A proline in a loop just past the end of a helix was the landmark of this site on the target, a DUF3781 domain-containing protein. An asparagine followed it in the loop, while the neighbouring helices presented leucines and several charged side chains.

Target sequence: MNVENELLKNLDRLHTTELGVVRIKKNLSLETNDVVNWCKTKIESPNAIINRKGKNWYISVYDCIITVNAHSYTIITAHKEKK

The starting design was a helical minibinder of 94 residues: SMSLLELLLSKGVTPNEVYRLFFFMALVAEKPGGGKEEMDRAMNEFAKNHGMSKKEKDRVVRGIKKAFAGKSLKEKIRIAEEAQKEAERIAANQ

A model of the two together, with the target as the first chain:
Amino acid sequence: MNVENELLKNLDRLHTTELGVVRIKKNLSLETNDVVNWCKTKIESPNAIINRKGKNWYISVYDCIITVNAHSYTIITAHKEKK
Amino acid sequence: SMSLLELLLSKGVTPNEVYRLFFFMALVAEKPGGGKEEMDRAMNEFAKNHGMSKKEKDRVVRGIKKAFAGKSLKEKIRIAEEAQKEAERIAANQ
Repeated sequence: MNVENELLKNLDRLHTTELGVVRIKKNLSLETNDVVNWCKTKIESPNAIINRKGKNWYISVYDCIITVNAHSYTIITAHKEKK
Repeated sequence: SMSLLELLLSKGVTPNEVYRLFFFMALVAEKPGGGKEEMDRAMNEFAKNHGMSKKEKDRVVRGIKKAFAGKSLKEKIRIAEEAQKEAERIAANQ
């Protein structure tokens, strides 16, 4: 079984902390406080590149990287990749 | 159908990407308004990434929608799993 399928089957578990909401919104200049749903939508894209490295999933979509802890499904951060 | 998966594989779409494509389409259909704008944007990008013509992309979208017609979300996800397995079988027989 491909490890990406594990993340996709568990998207309903995604969450972040109150500080995570502030950080992600700031990092990505989002107009919404619902950063968890924003990240979920990006991870759901058939164009996302999903990699497991150590304890984390790293999801690249366009110019964004989303980091998710693979045990807790906590969105640690999300930020724009260098140009 | 068989020719849909063969088309995808011929464009370099892997069996895991087949699963993710079907899974995405199942989830977007559950969104208010049917997720048409999100689906169109993602599928145009998918087609560009795999060198698919507009006609080929439209055929894939129609084929997946037909496979999902009348199905619950749980059934659509099972269809995605079976599509991956079938794509794996086709690739193994090349």

All structures and binding effects described here were predicted by computation, and none was measured. Each mutant carried one edit to the binder, made on the running best and compared with it.

## Mutant 1: F24W

F24W enlarged the ring of Phe24, which lay on the binder's second helix against target Pro46. The edit was predicted to weaken binding and was dropped. No reliable bound arrangement emerged, so the new contacts were unknown. The indole may have been too large for the space beside the proline.

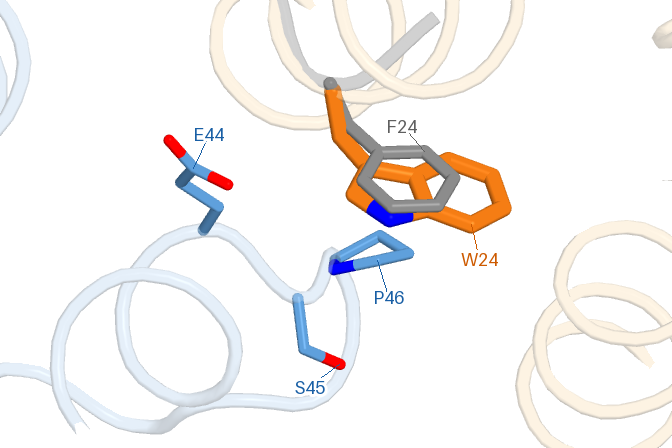
F24W, with the old side chain in gray, the new one in orange, and target Glu44, Ser45 and Pro46 in blue. In every panel, a dashed line is a polar contact in that particular model; the discussion ignores those that don't recur across predictions.

## Mutant 2: A42M

On the binder's third helix, Ala42 touched target Pro46 and made a backbone hydrogen bond to target Asn47. With A42M, predicted binding was weaker, and alanine stayed. The complex could not be modelled with confidence. A longer side chain plausibly held the helix too far from the target loop.

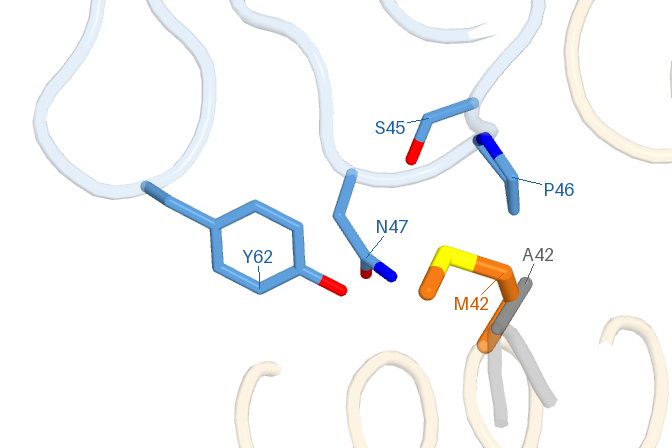
A42M beside target Ser45, Pro46, Asn47 and Tyr62.

## Mutant 3: F24R

F24R put a flexible, positively charged side chain where binder Phe24 had rested on target Pro46. This mutant was a far poorer predicted binder and was discarded. Its placement on the target was uncertain. Arginine probably sacrificed the fit of ring against proline and brought charge into a partly buried spot.

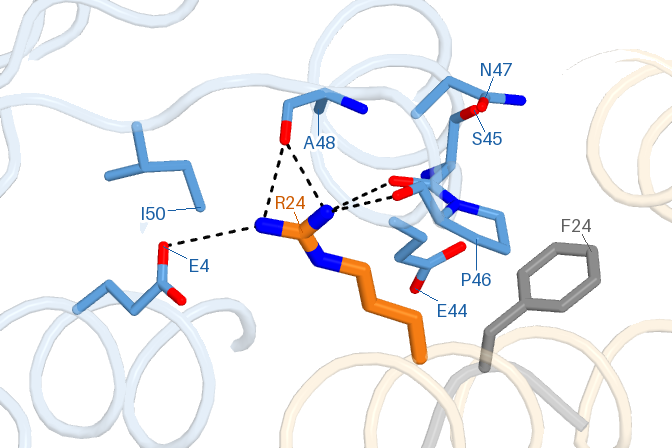
F24R with target Glu4, Ile50 and the stretch from Glu44 to Ala48.

## Mutant 4: N16Y

N16Y replaced binder Asn16, a second-helix residue hydrogen-bonded to target Asn5. Predicted binding was essentially unchanged, and the edit was not kept. Tyr16 lay against target Asn2 and Glu4 instead. Binder Arg20 gained hydrogen bonds to the target backbone at Ile43 and Ser45, and binder Phe24 reached Ser45, while binder Ala42 left target Pro46. Gains and losses seemed to cancel.

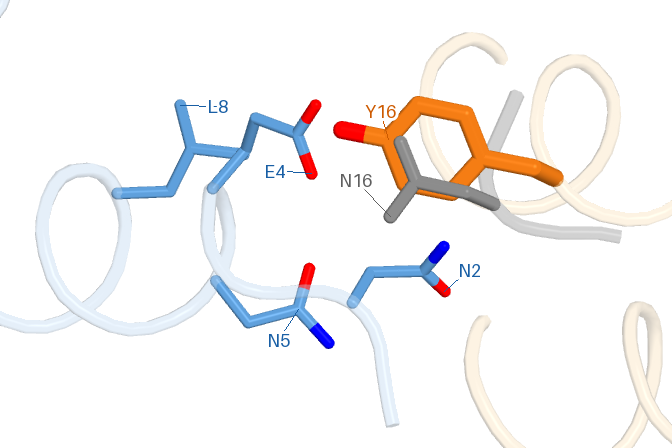
N16Y among target Asn2, Glu4, Asn5 and Leu8.

## Mutant 5: E38K

E38K reversed the charge of Glu38, which sat on the binder's third helix near the similarly negative target Glu44. The edit was expected to make little difference, so glutamate remained. Lys38 only grazed target Thr41, and binder Lys31 lost its salt bridge to Glu44. That loss may have offset any relief from repulsion.

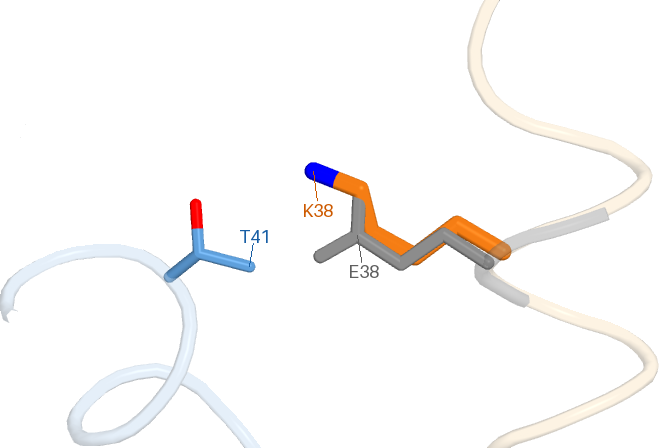
E38K near target Thr41.

## Mutant 6: N49D

Binder Asn49, on the third helix, formed a hydrogen bond with target Asn47. N49D, which turned its amide into a carboxylate, was predicted to diminish binding sharply and was rejected. There was no dependable model of the new contacts. Aspartate has nearly the same shape, but its side chain cannot donate a hydrogen bond, so the missing donor or the added charge was the likely cause.

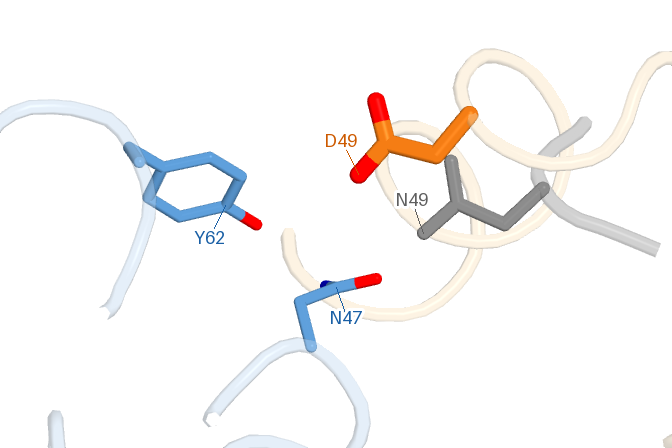
N49D with target Asn47 and Tyr62.

## Mutant 7: Y19R

Y19R removed the ring of Tyr19, on the binder's second helix, from its place against target Asn5 and Leu8. The edit was expected to hurt, and the starting design remained the running best. The mutant found no convincing position on the target. A slender, charged side chain presumably covered this patch less well than a flat ring.

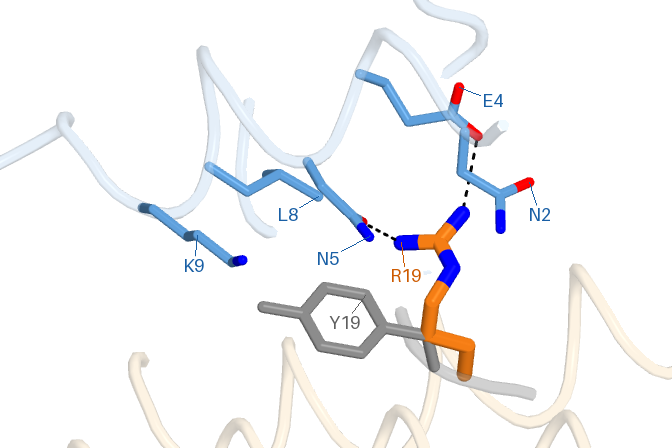
Y19R facing target Asn2, Glu4, Asn5, Leu8 and Lys9.

## Mutant 8: L27R

Further along the binder's second helix, Leu27 leaned on target Glu44. L27R was predicted to strengthen binding, and this mutant became the running best. Arg27 lay against target Leu11 and Glu44 and formed salt bridges with target Asp12 and Glu44, although it also approached the target's positive Lys40. Elsewhere, binder Arg20 reached target Ile50, binder Phe23 reached Leu11, and binder Lys31 hydrogen-bonded to target Thr41. Arginine seemed to suit this spot because its long stem preserved nonpolar contact while its tip paired with the acids.

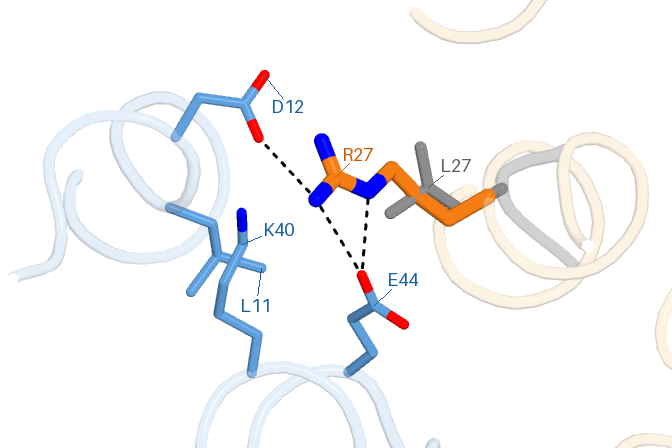
L27R among target Leu11, Asp12, Lys40 and Glu44.

## Mutant 9: R27F

R27F exchanged the binder's new Arg27, with its contact to target Leu11 and salt bridges to Asp12 and Glu44, for an aromatic ring. Predicted binding was much weaker, and arginine was retained. Phe27 touched only Glu44. Nonpolar bulk apparently could not stand in for charge pairing.

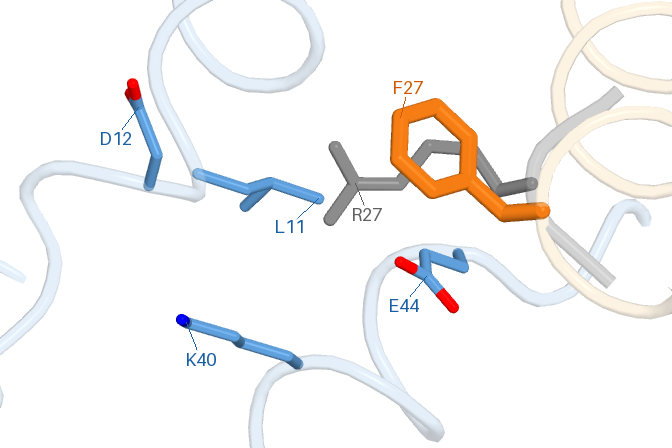
R27F with target Leu11, Asp12, Lys40 and Glu44.

## Mutant 10: R27E

R27E placed a negative charge where binder Arg27 had bridged target Asp12 and Glu44. The edit was expected to hurt badly and was dropped. Glu27 still touched Glu44, now acid against acid, and the salt bridges were gone. Taken with leucine and phenylalanine, this suggested that positive charge was central to arginine's advantage.

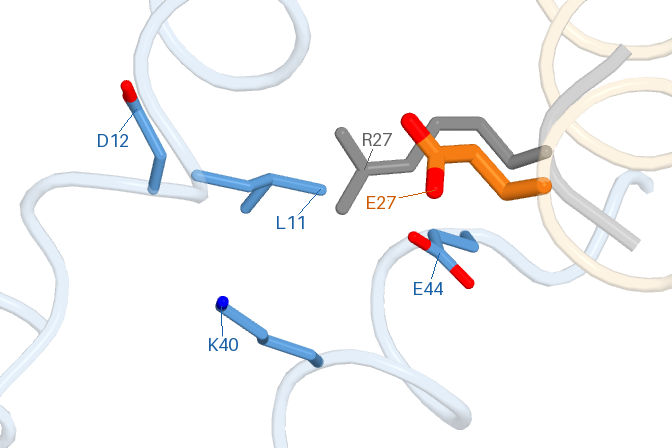
R27E beside target Leu11, Asp12, Lys40 and Glu44.

## Mutant 11: F24I

In the running best, binder Phe24 spanned target Glu44, Ser45 and Pro46. F24I was predicted to weaken binding greatly, so phenylalanine stayed. Ile24 kept Glu44 and Pro46 but missed Ser45. Binder Arg20 also parted from target Ile50, and binder Phe23 from target Leu11. Since tryptophan and arginine had also fared poorly, the position appeared to need a flat ring of about phenylalanine's size.

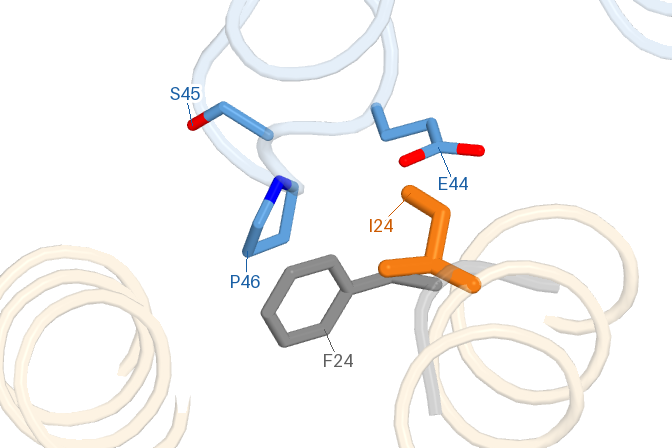
F24I against target Glu44, Ser45 and Pro46.

## Mutant 12: Y19K

Y19K substituted lysine for binder Tyr19, the ring covering target Asn5 and Leu8. The result was a much poorer predicted binder, which was set aside. Its interface was too uncertain to read. As with arginine, the loss of the ring was a likely cause, and positive charge near target Lys9 may have added to it.

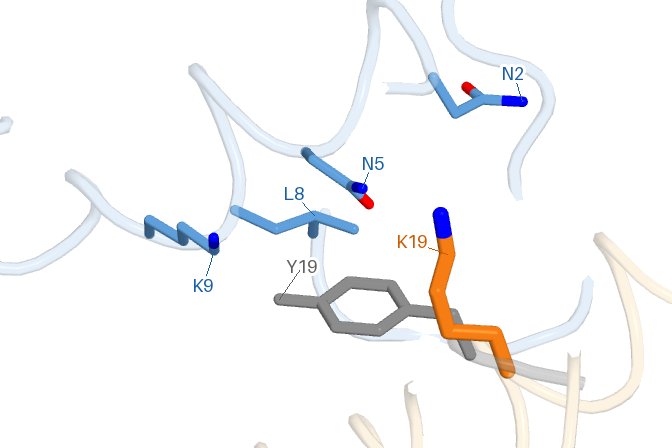
Y19K with target Asn2, Asn5, Leu8 and Lys9.

## Mutant 13: A42Y

A42Y introduced a large ring at binder Ala42, which had been tucked against target Pro46 and bonded through backbone to Asn47. Predicted binding was far weaker, and the edit was not kept. No trustworthy complex was obtained. Together with methionine, tyrosine pointed to a shortage of room between this helix and the target loop.

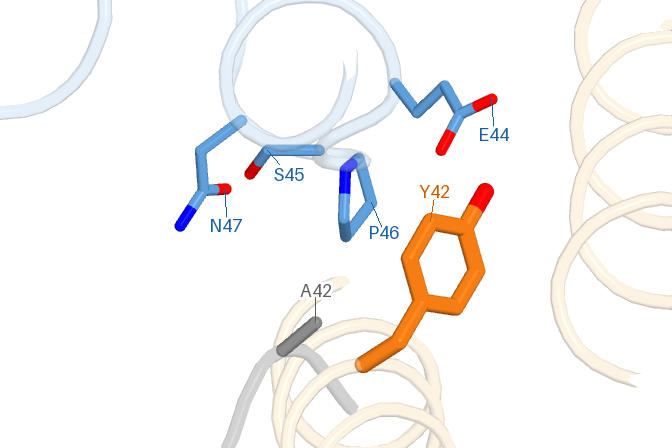
A42Y next to target Glu44, Ser45, Pro46 and Asn47.

## Mutant 14: R20L

Arg20, on the binder's second helix, lay along target Leu8 and Ile50 and hydrogen-bonded to the backbone of target Ala48. R20L was predicted to diminish binding severely and was discarded. The binder could not be placed reliably. Leucine might have mimicked the arginine stem, but its side chain had no donor to offer the target backbone.

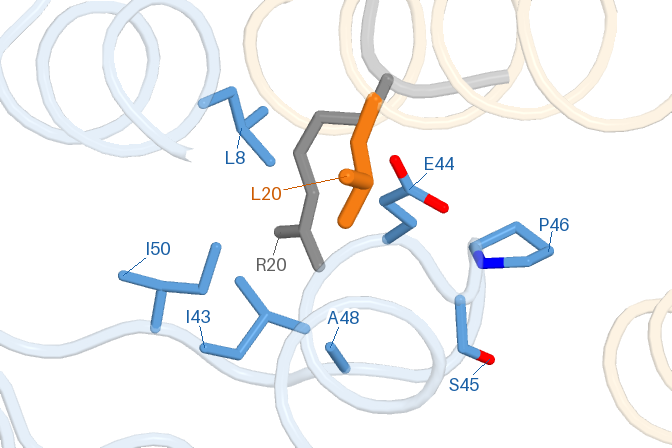
R20L with target Leu8, Ile43 to Pro46, Ala48 and Ile50.

## Mutant 15: R20I

R20I set a β-branched side chain in place of the same binder arginine, the partner of target Leu8, Ala48 and Ile50. This edit was expected to hurt greatly, and Arg20 remained. The bound geometry was again unresolved. Both nonpolar replacements suggested that the position relied on arginine's reach and hydrogen-bonding tip.

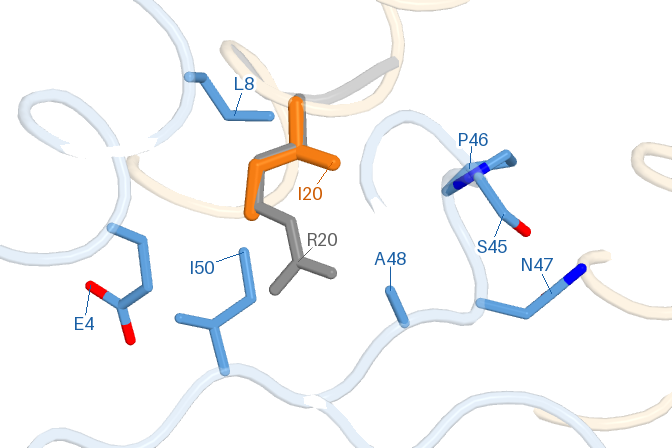
R20I with target Glu4, Leu8, Ser45 to Ala48 and Ile50.

## Mutant 16: F23Y

F23Y added a hydroxyl to Phe23, which sat on the binder's second helix against target Leu8 and Leu11. The mutant was a far poorer predicted binder and was rejected. Tyr23 still touched Leu8 and hydrogen-bonded to its backbone, but lost Leu11. Binder Glu45 lost a hydrogen bond to target Tyr62, and binder Arg27 was no longer near target Lys40. The new bond probably did not repay the cost of fitting a polar group into the leucine patch.

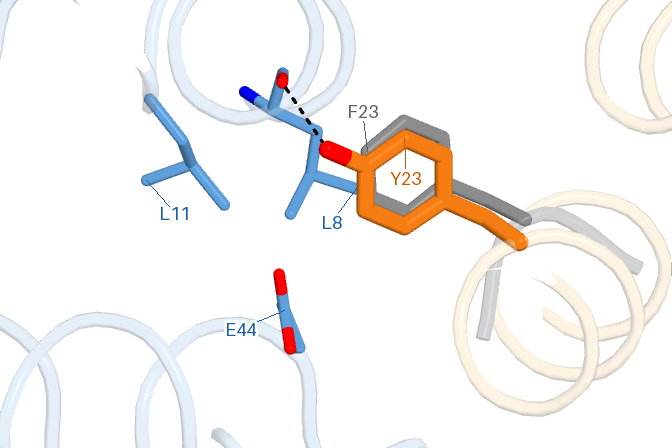
F23Y beside target Leu8, Leu11 and Glu44.

## Mutant 17: V28I

V28I lengthened Val28, a residue on the binder's second helix with no consistent target contact. The edit was predicted to boost binding and joined L27R in the running best. Ile28 only brushed target Thr41, while binder Glu38 gained a salt bridge to target Lys42. Binder Asn16, Arg20 and Glu45 lost their links to target Glu4, Ile50 and Tyr62, respectively. These mixed changes did not clearly explain the gain, though a small shift in helix packing was possible.

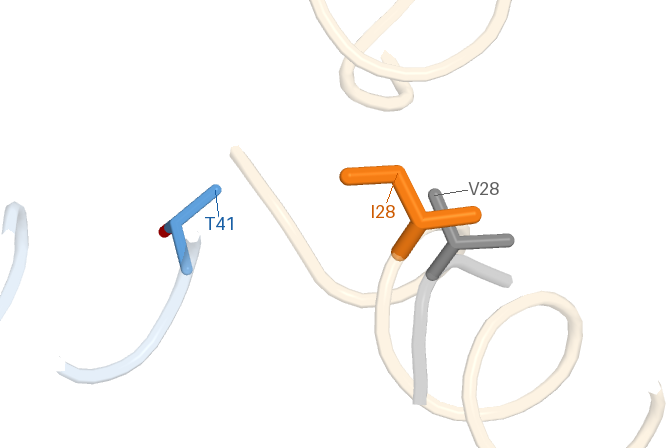
V28I near target Thr41.

## Mutant 18: E45L

On the binder's third helix, Glu45 rested against target Asn47. With E45L, predicted binding was stronger, and the edit was carried into the running best. Leu45 kept the Asn47 contact and also lay against target Tyr62. A nonpolar side chain probably suited that aromatic ring and cost less to shield from water than a carboxylate.

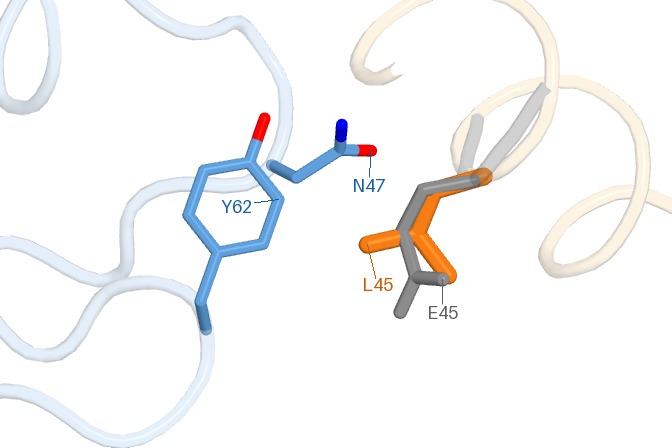
E45L with target Asn47 and Tyr62.

## Mutant 19: V61I

V61I enlarged Val61, on the binder's fourth helix, which had no lasting contact with the target. Predicted binding stayed about level, and valine was retained. Ile61 did not engage the target either, so the extra carbon was presumably accommodated away from the interface.

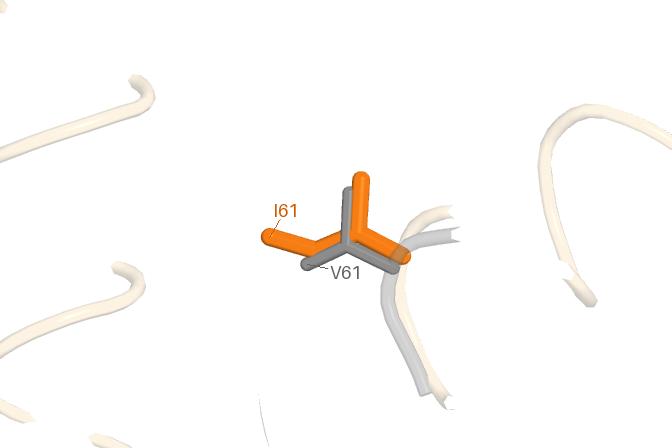
V61I, with no target residue close enough to be drawn.

## The final design

The overall best design combined L27R, V28I and E45L. It was a far better predicted binder than the starting design, and its interface was modelled with confidence.

Final sequence: SMSLLELLLSKGVTPNEVYRLFFFMARIAEKPGGGKEEMDRAMNLFAKNHGMSKKEKDRVVRGIKKAFAGKSLKEKIRIAEEAQKEAERIAANQ

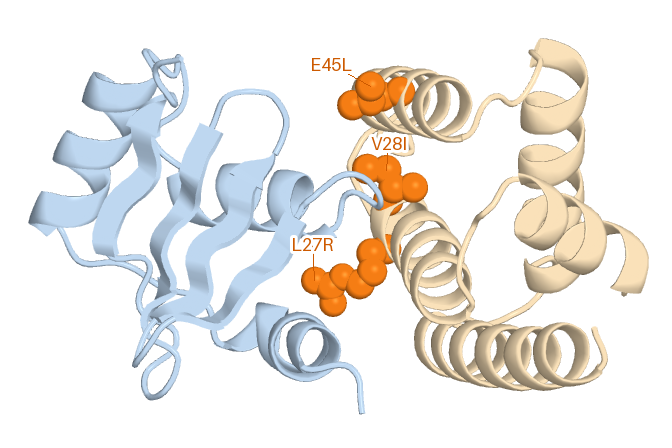
The whole final complex, with the target in pale blue, the binder in pale orange, and the side chains that differ from the start as orange spheres.

## What the target wanted

The predictions favored a binder whose second helix laid aromatic rings across the target: Tyr19 by target Asn5, Phe23 on target Leu8 and Leu11, and Phe24 over target Glu44 to Pro46. They also favored arginine at binder positions 20 and 27, where a long stem could touch leucine while the tip reached a polar partner. For Arg20 that partner was the target backbone at Ser45 and Ala48, and for Arg27 it was the acidic pair Asp12 and Glu44. Isoleucine was preferred to valine at binder position 28, for reasons that remained unclear.

On the binder's third helix, where Phe46 also met target Pro46, the predictions favored a small residue at 42, leucine at 45 against target Tyr62, and a neutral amide at 49, although the starting hydrogen bond from Asn49 was not evident in the final model. They disfavored positive charge at binder position 19, shorter nonpolar chains at 20, a hydroxyl at 23, and a larger, branched or charged replacement at 24. Nonpolar or acidic residues at 27, bulk at 42 and aspartate at 49 likewise gave weaker predicted binding.